# Mutating a minibinder against a Salmonella enterica YcxB family protein

Target, the YcxB family protein: MLHNDQKEKEDGEISVHLKINRFYIEQIQMPGSIKAFWNYTKKVYRGNGFIFIQRMDNRCIVIPERIFTSEDDIIKLYDYIKEQISKHKR

Starting binder: MSKEEFEEVLKELKKMGVNLPVGDKDGKPTIIIDGDNINIFYPYIKFSKEEIRKLKDFLEELEKEGVDKEIIKLLKKVLKYLEEQ

Here is the predicted structure of the unmutated complex.
Amino acid sequence: MLHNDQKEKEDGEISVHLKINRFYIEQIQMPGSIKAFWNYTKKVYRGNGFIFIQRMDNRCIVIPERIFTSEDDIIKLYDYIKEQISKHKR
Amino acid sequence: MSKEEFEEVLKELKKMGVNLPVGDKDGKPTIIIDGDNINIFYPYIKFSKEEIRKLKDFLEELEKEGVDKEIIKLLKKVLKYLEEQ
Repeated sequence: MLHNDQKEKEDGEISVHLKINRFYIEQIQMPGSIKAFWNYTKKVYRGNGFIFIQRMDNRCIVIPERIFTSEDDIIKLYDYIKEQISKHKR
Repeated sequence: MSKEEFEEVLKELKKMGVNLPVGDKDGKPTIIIDGDNINIFYPYIKFSKEEIRKLKDFLEELEKEGVDKEIIKLLKKVLKYLEEQ
């Protein structure tokens, strides 16, 4: 397990948790979650301050871009998602 | 619509696999990298009237792109309620 210097700044009891890796993106919101494996992700859209990720079965993840502190981080995330979807298409 | 009706709309969206992170907070994300995982934590967001308008416009574009009309309809109901608050 890697040590990470960045700590939670917010009260962690009620928050949204985005988990992103080379296999999936998962949005965990109490009391539920949605996981989108990249090979089961249909498309990603970006516009008007939001990112919208659609699974093959039409379940969706909505991410407000306002949660990021820099435009560069938003672009990197969006490009990463597009790359992962493209890599996992059959 | 009432708060009870609003909560029912949110439940319907959840059944359709849509979780909109609506709340009463404004805050910065916390980012934790653990091996291959990027973890981003952020509060449930209080949407400003401008953000609601922008999301409405975005939903119209998504409908043109072929996103499920029922999902778009339910999201619009949520936004209408939030705008009236």

Every structure and binding outcome here is a computational prediction, and none comes from an assay.

## The binder's loops and pairing strand

What does p.Leu20Glu + p.Ile32Val do to the starting binder, whose loop residue Leu20 rests on target Val62 while strand residue Ile32 has no lasting contact?

The variant is predicted to bind far more weakly, and no reliable complex emerges. Placing a charge against hydrophobic valine is a plausible cause, though the mutations are not separated.

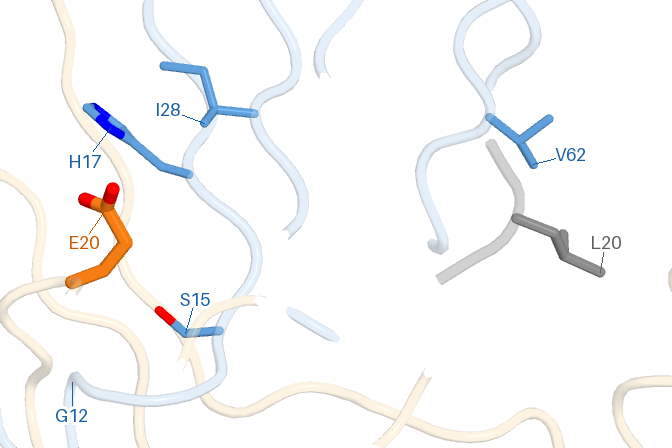
The p.Leu20Glu mutation laid onto the earlier pose near target His17 and Val62, with the old side chain gray, the new orange and target residues blue. In every panel, a dashed line is a polar contact in that particular model; the text goes by what most predictions agree on, which may be fewer bonds.

Binder loop residue Asp26 forms a salt bridge with target Arg66, and strand residue Ile38 pairs its backbone with target Ile20. How does p.Asp26Gln + p.Ile38Trp fare?

Predicted binding is about the same, so the start remains the running best. Trp38 keeps the pairing and packs against target Ile20, Lys76 and Leu77, but salt bridges to target Arg66 and Arg22 disappear. Gains and losses may cancel.

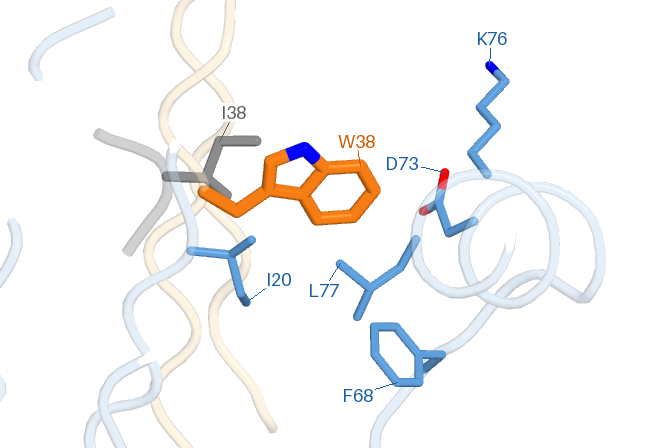
The p.Ile38Trp mutation with target Ile20, Lys76 and Leu77.

## The target's aromatic face

Binder Leu62, in the second helix, lies against target Tyr45 and Phe52, while loop residue Gly35 has no regular partner. What follows from p.Gly35Trp + p.Leu62Trp?

The pair is predicted to diminish binding. Trp35 finds no partner either, and Trp62 meets target Phe52 and Cys60 but leaves Tyr45. Its bulky ring may shift how the helix sits.

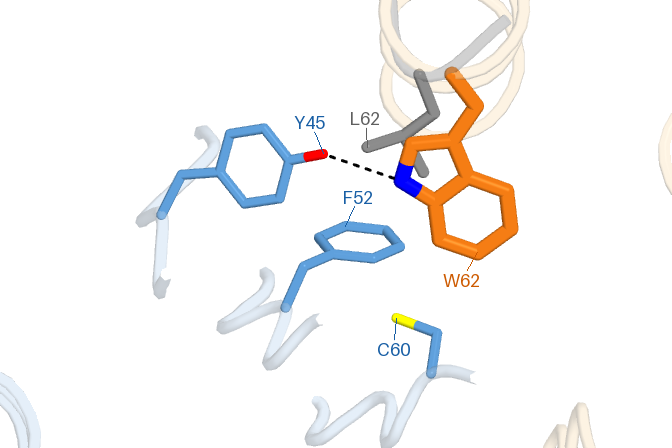
The p.Leu62Trp mutation with target Tyr45, Phe52 and Cys60, the old binder laid onto the new pose.

What about p.Pro21Lys + p.Phe58Glu? Binder loop residue Pro21 touches target Pro64, and helical Phe58 spans target Tyr45, Arg46, Gly47, Asn48, Phe50 and Phe52.

This is computed to be strongly unfavorable, leaving no dependable placement for the binder. Both mutations replace nonpolar contacts with charges, which are probably costly to remove from water.

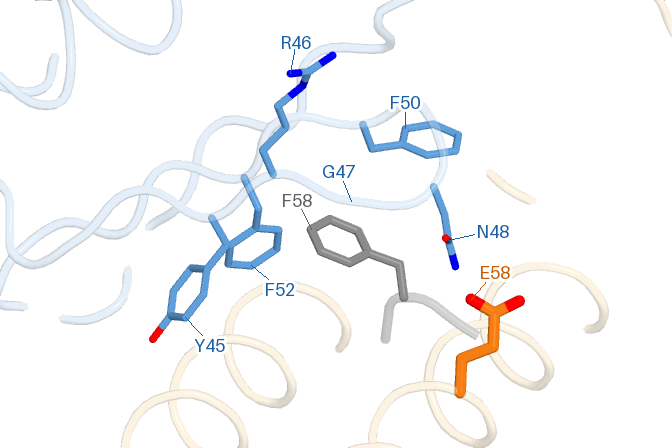
The p.Phe58Glu mutation laid onto the earlier pose beside target Tyr45, Phe50 and Phe52.

How does p.Phe41His + p.Asp57Ile + p.Phe58Ile compare? Binder strand residue Phe41 leans on target His17, Asp57 grazes target Asn48, and Phe58 covers the aromatic face.

It is predicted to bind more weakly. His41 and Ile57 keep their predecessors' contacts, but Ile58 reaches only target Gly47, Asn48 and Phe50, and binder Val67 loses target Tyr45 and Phe52. Reduced coverage of these rings is the likeliest cause.

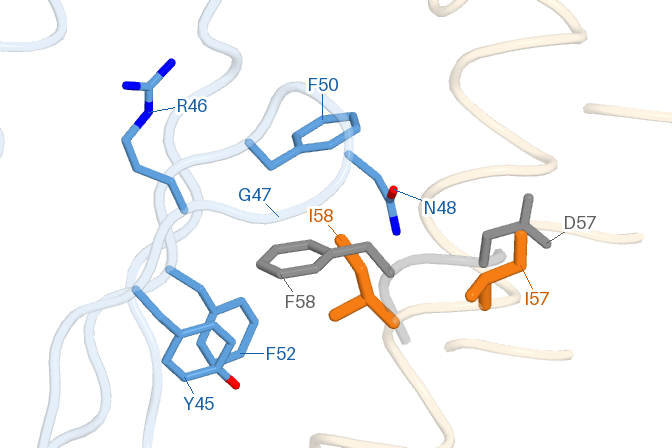
The mutations p.Phe58Ile + p.Asp57Ile with target Tyr45, Asn48, Phe50 and Phe52.

## Around target Gln29, Pro64 and Phe50

Binder Lys14, in the first helix, brushes target Pro31, and loop residue Asn19 sits against target Gln29. What is the effect of p.Lys14Arg + p.Asn19Asp?

The pair is predicted to boost binding and becomes the running best. Asp19 adds a hydrogen bond to target Gln29, binder Lys28 meets target Thr69, and Arg14 has no persistent contact. The added bond may help, but neither mutation is tested alone.

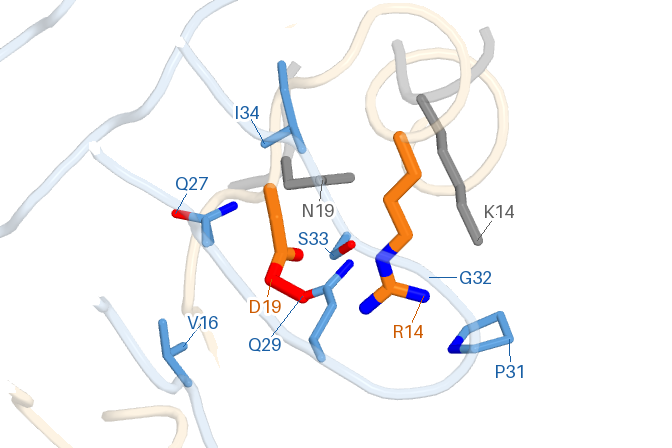
The mutations p.Asn19Asp + p.Lys14Arg with target Gln27, Gln29 and Pro31.

What happens with p.Pro21Leu + p.Leu55Phe, where binder Pro21 contacts target Pro64 and helical Leu55 contacts target Phe50?

The variant is predicted to bind far more weakly. Leu21 loses its hold on the target, while Phe55 retains target Phe50. Proline's rigid ring may shape the loop, although crowding by the larger Phe55 could also contribute.

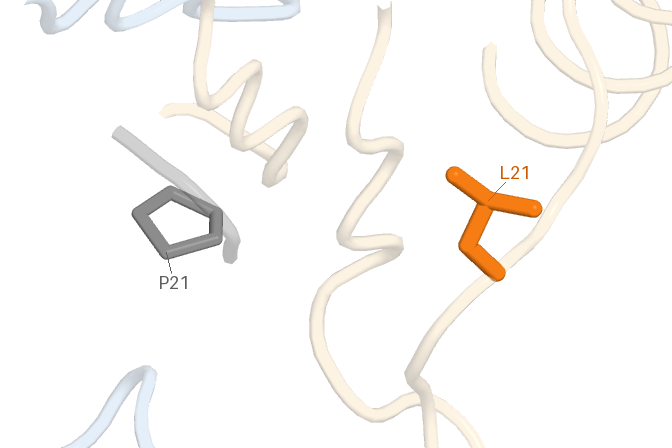
The p.Pro21Leu mutation, the old binder laid onto the new pose, with no target residue near enough to draw.

Binder loop residue Ile45 touches target Pro64, Arg66 and Ile67, while binder Phe58 and Leu62 share target Tyr45 and Phe52. What comes of p.Ile45Val + p.Phe58Asn + p.Leu62Glu?

The combination is predicted to diminish binding greatly, and no trustworthy complex is obtained. Putting polar side chains against the aromatic face probably sacrifices hydrophobic packing.

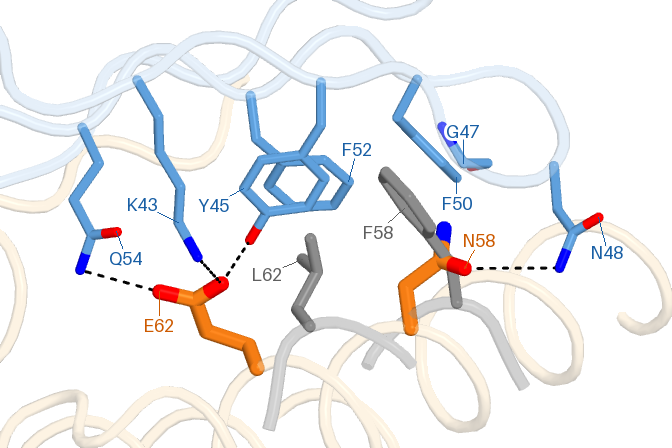
The mutations p.Phe58Asn + p.Leu62Glu with target Tyr45, Phe50 and Phe52.

And p.Ile45Met + p.Leu62Lys, which again alters the binder's contacts with target Pro64 and the aromatic face?

This is computed to be unfavorable. Met45 keeps target Arg66 and Ile67 but loses Pro64, and Lys62 keeps only target Tyr45. Binder Leu20 and Pro21 also lose their partners, suggesting that the longer, flexible side chains seat the binder less well.

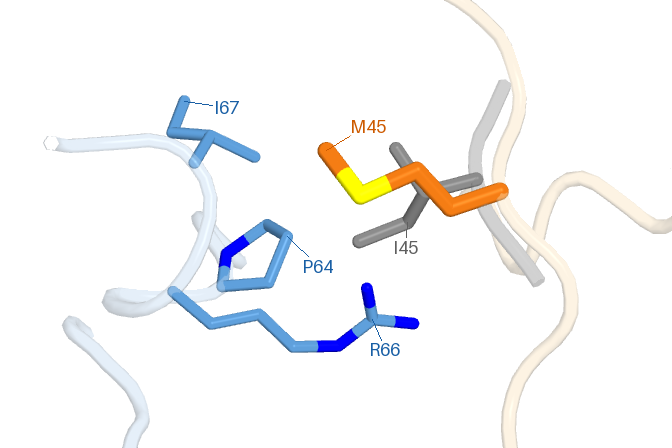
The p.Ile45Met mutation with target Pro64, Arg66 and Ile67.

## The target's exposed backbone and nearby side chains

Binder Met16, in the first helix, skims target Arg59, and strand residue Asn39 hydrogen-bonds to target His17. How does p.Met16Leu + p.Asn39Asp perform?

It is predicted to bind more weakly. Asp39 keeps the bond, and Leu16 lightly touches target Asn58 and Arg59. Contacts with target Thr69 and Lys19 vanish while others appear, so the contacts offer no clear explanation.

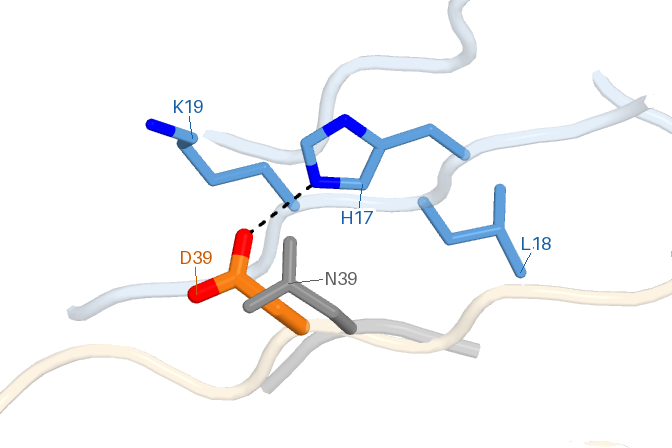
The p.Asn39Asp mutation with target His17, Leu18 and Lys19.

What does p.Pro29Gly + p.Asp34Glu + p.Asp57Lys do? Binder loop residue Pro29 rests on target Ile67, strand residue Asp34 lacks a stable contact, and Asp57 grazes target Asn48.

The set is computed to be favorable, and all three mutations carry forward. Gly29 makes a backbone hydrogen bond with target Ile67, and binder Lys28 bonds to the backbone of target Arg66. Glu34 and Lys57 gain no contacts. Glycine offers flexibility and the backbone NH that proline lacks, a plausible explanation that no variant isolates.

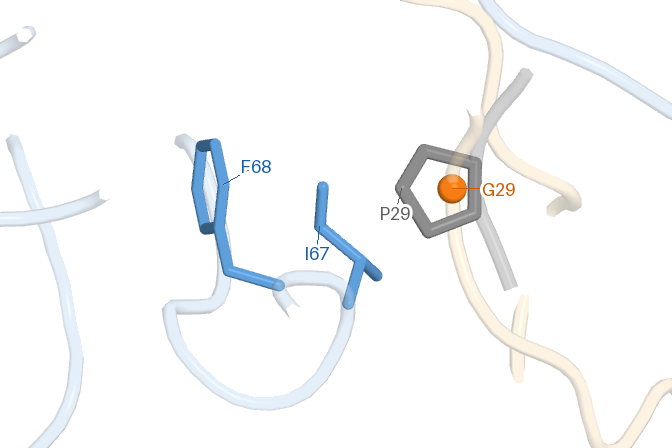
The p.Pro29Gly mutation with target Ile67 and Phe68.

Binder Asp19 now bonds to target Gln27 and touches Met30. Binder loop residue Tyr44 pairs its backbone with target Ile14 and lies along Ile14, Ser15 and Val16. What results from p.Asp19Asn + p.Tyr44Lys?

The variant is predicted to bind more tightly and becomes the running best. Asn19 hydrogen-bonds with target Gln27, Gln29 and the backbone of Pro31 and Gly32. Lys44 keeps target Ile14, meets Gln29 and bonds to the backbone of Met30. Both new side chains donate hydrogen bonds, which may suit this target loop's carbonyls.

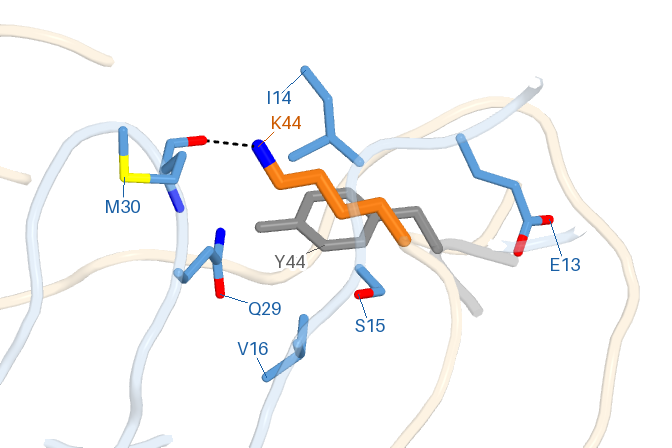
The p.Tyr44Lys mutation with target Ile14, Gln29 and Met30.

With binder Arg14 now against target Pro31 and binder Asn19 bonded along that loop, what does p.Arg14Lys + p.Asn19Asp change?

Predicted binding is essentially unchanged, and the running best stays. Lys14 only skims the target, and Asp19 keeps target Gln27 and Gln29. Bonds to the backbone of target Met30, Pro31 and Gly32 disappear, suggesting that they are dispensable and do not by themselves explain the preceding gain.

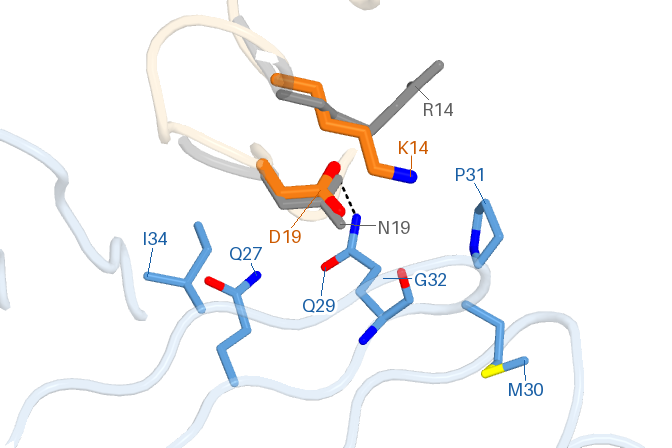
The mutations p.Asn19Asp + p.Arg14Lys with target Gln27, Gln29, Pro31 and Gly32.

Binder loop residue Lys28 bonds to the backbone of target Arg66 and touches Ile67 and Thr69, while binder Arg14 and Phe41 contact target Pro31 and His17, respectively. How does p.Arg14Lys + p.Lys28Asp + p.Phe41Lys fare?

These mutations are predicted to diminish binding. Lys14 and Lys41 keep those partners, but Asp28 retains only target Thr69, and binder Asn19 loses bonds to target Gln29 and Pro31. Aspartate lacks lysine's reach and side-chain donor, which may account for part of the loss.

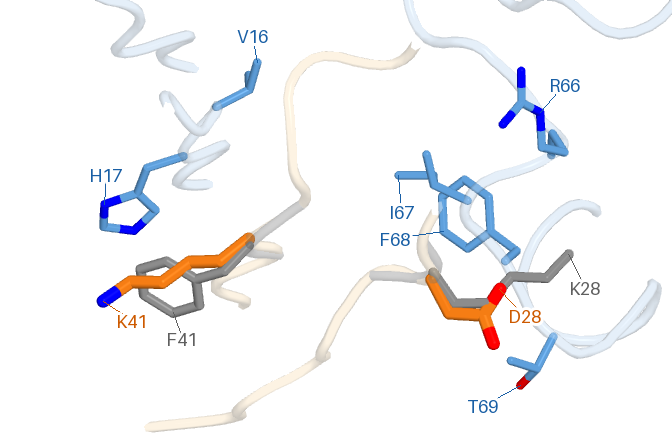
The mutations p.Lys28Asp + p.Phe41Lys with target His17, Arg66, Ile67 and Thr69.

## Around target Leu18 and Ile20

What is the effect of p.Lys25Arg + p.Ile38Val? Binder loop residue Lys25 brushes target Arg66, and Ile38 now both pairs with and packs against target Ile20.

The pair is computed to be roughly neutral and is not kept. Val38 preserves the backbone bond but loses the packing, while Arg25 reaches target Ile14. Either that packing matters little or the new contact compensates.

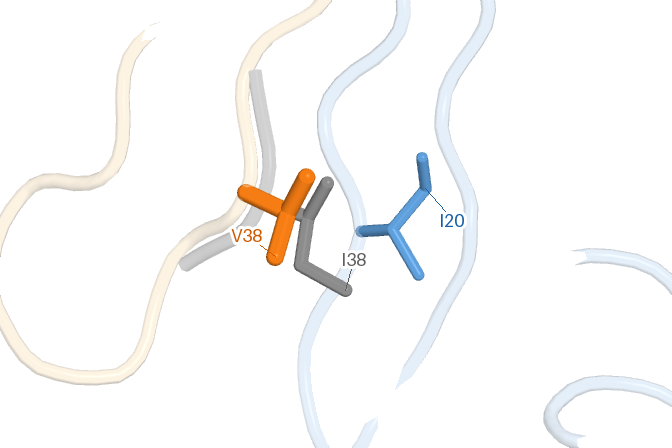
The p.Ile38Val mutation with target Ile20.

Binder strand residue Ile40 pairs with target Leu18 and nestles among Leu18, Ile20 and Phe68. Binder Glu51, in the second helix, forms a salt bridge with target Arg66. What follows from p.Ile40Ala + p.Glu51Val?

The variant is predicted to bind more weakly. Ala40 keeps its backbone bond but touches only target Leu18, and Val51 cannot form the salt bridge. An underfilled hydrophobic patch and the lost charge pair could both contribute.

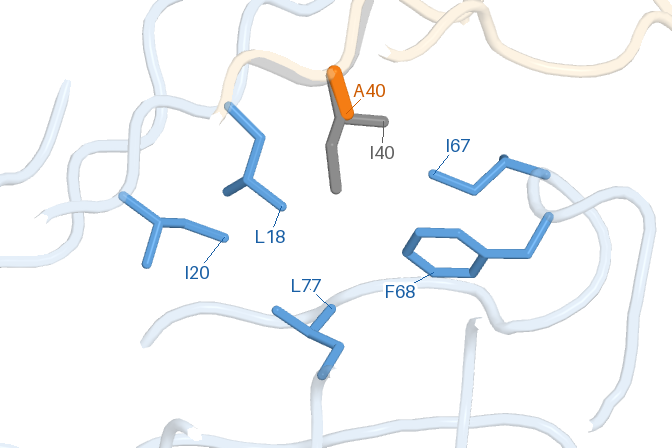
The p.Ile40Ala mutation with target Leu18, Ile20 and Phe68.

What about p.Ile38His + p.Glu61Asn + p.Asp68Leu? Binder Ile38 lies on target Ile20, helical Glu61 grazes target Asn48, and loop residue Asp68 skims target Asn58.

This is computed to be strongly unfavorable. His38 keeps only the backbone bond, Asn61 has no lasting contact, and Leu68 meets target Phe52. Binder Asn19 also loses bonds. Since Val38 gives up the same packing without a net penalty, histidine's polarity or the other mutations may be responsible, but the contacts do not settle it.

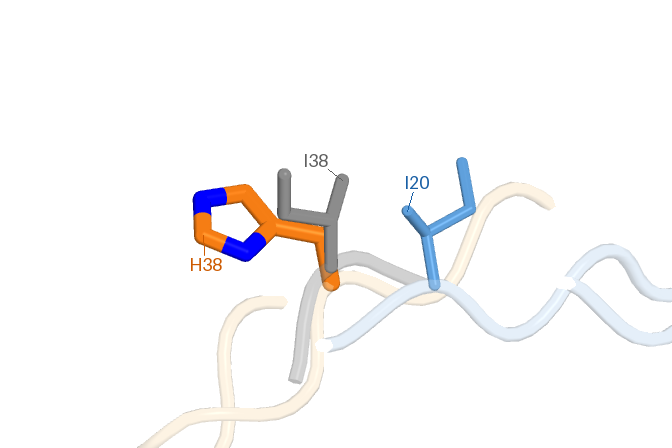
The p.Ile38His mutation with target Ile20.

Binder Ile40 fills the patch at target Leu18, Ile20 and Phe68, and binder helix residue Glu65 forms a salt bridge with target Lys43 while touching Tyr45. What does p.Ile40Asp + p.Glu65Val do?

It is predicted to diminish binding sharply, with no credible bound arrangement. Burying a carboxylate among hydrophobic residues is probably costlier than leaving a gap with alanine, though the missing salt bridge may add to the penalty.

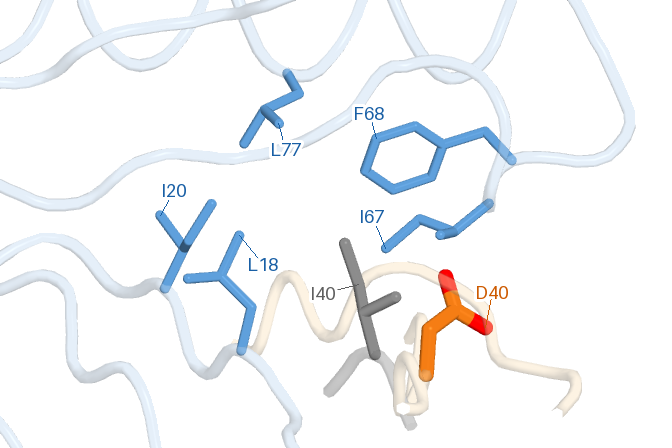
The p.Ile40Asp mutation with target Leu18, Ile20 and Phe68.

## The whole interface

The overall best carries p.Lys14Arg + p.Pro29Gly + p.Asp34Glu + p.Tyr44Lys + p.Asp57Lys, with position 19 back at asparagine. Its interface is modelled with confidence, and it is predicted to bind far more tightly than the start.

Its sequence: MSKEEFEEVLKELRKMGVNLPVGDKDGKGTIIIEGDNINIFYPKIKFSKEEIRKLKKFLEELEKEGVDKEIIKLLKKVLKYLEEQ

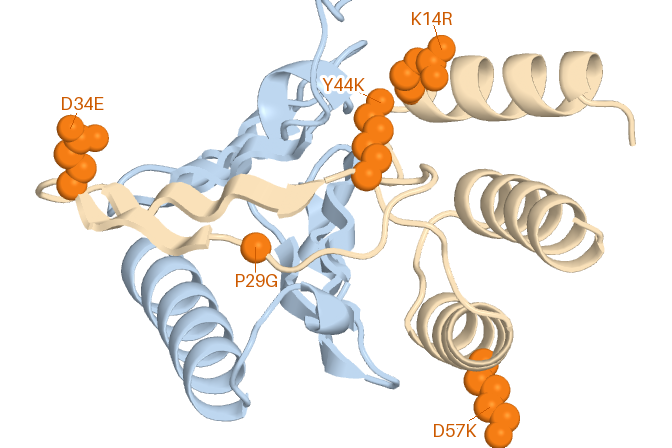
The final complex, target pale blue and binder pale orange, with side chains that differ from the start as orange spheres.

The predictions favor a binder whose residues 38 to 44 pair with the target's backbone, with a substantial hydrophobic side chain at 40 and a nonpolar one at 38, where size seems flexible. They favor binder Phe58 and Leu62 against the target's aromatic face, and binder Leu20, Pro21 and Ile45 around target Val62 and Pro64.

Around these, they favor binder Lys28 and Gly29 bonding to the backbone of target Arg66 and Ile67, and binder Lys44 with asparagine or aspartate at 19 near target Gln29. Binder Glu51 and Glu65 supply acidic partners for target Arg66 and Lys43.

Because mutations come in groups, each preference is an inference. The predictions most strongly disfavor variants that put polar or charged residues into the hydrophobic contacts at binder positions 20, 38, 40 and 58, or that replace binder Pro21.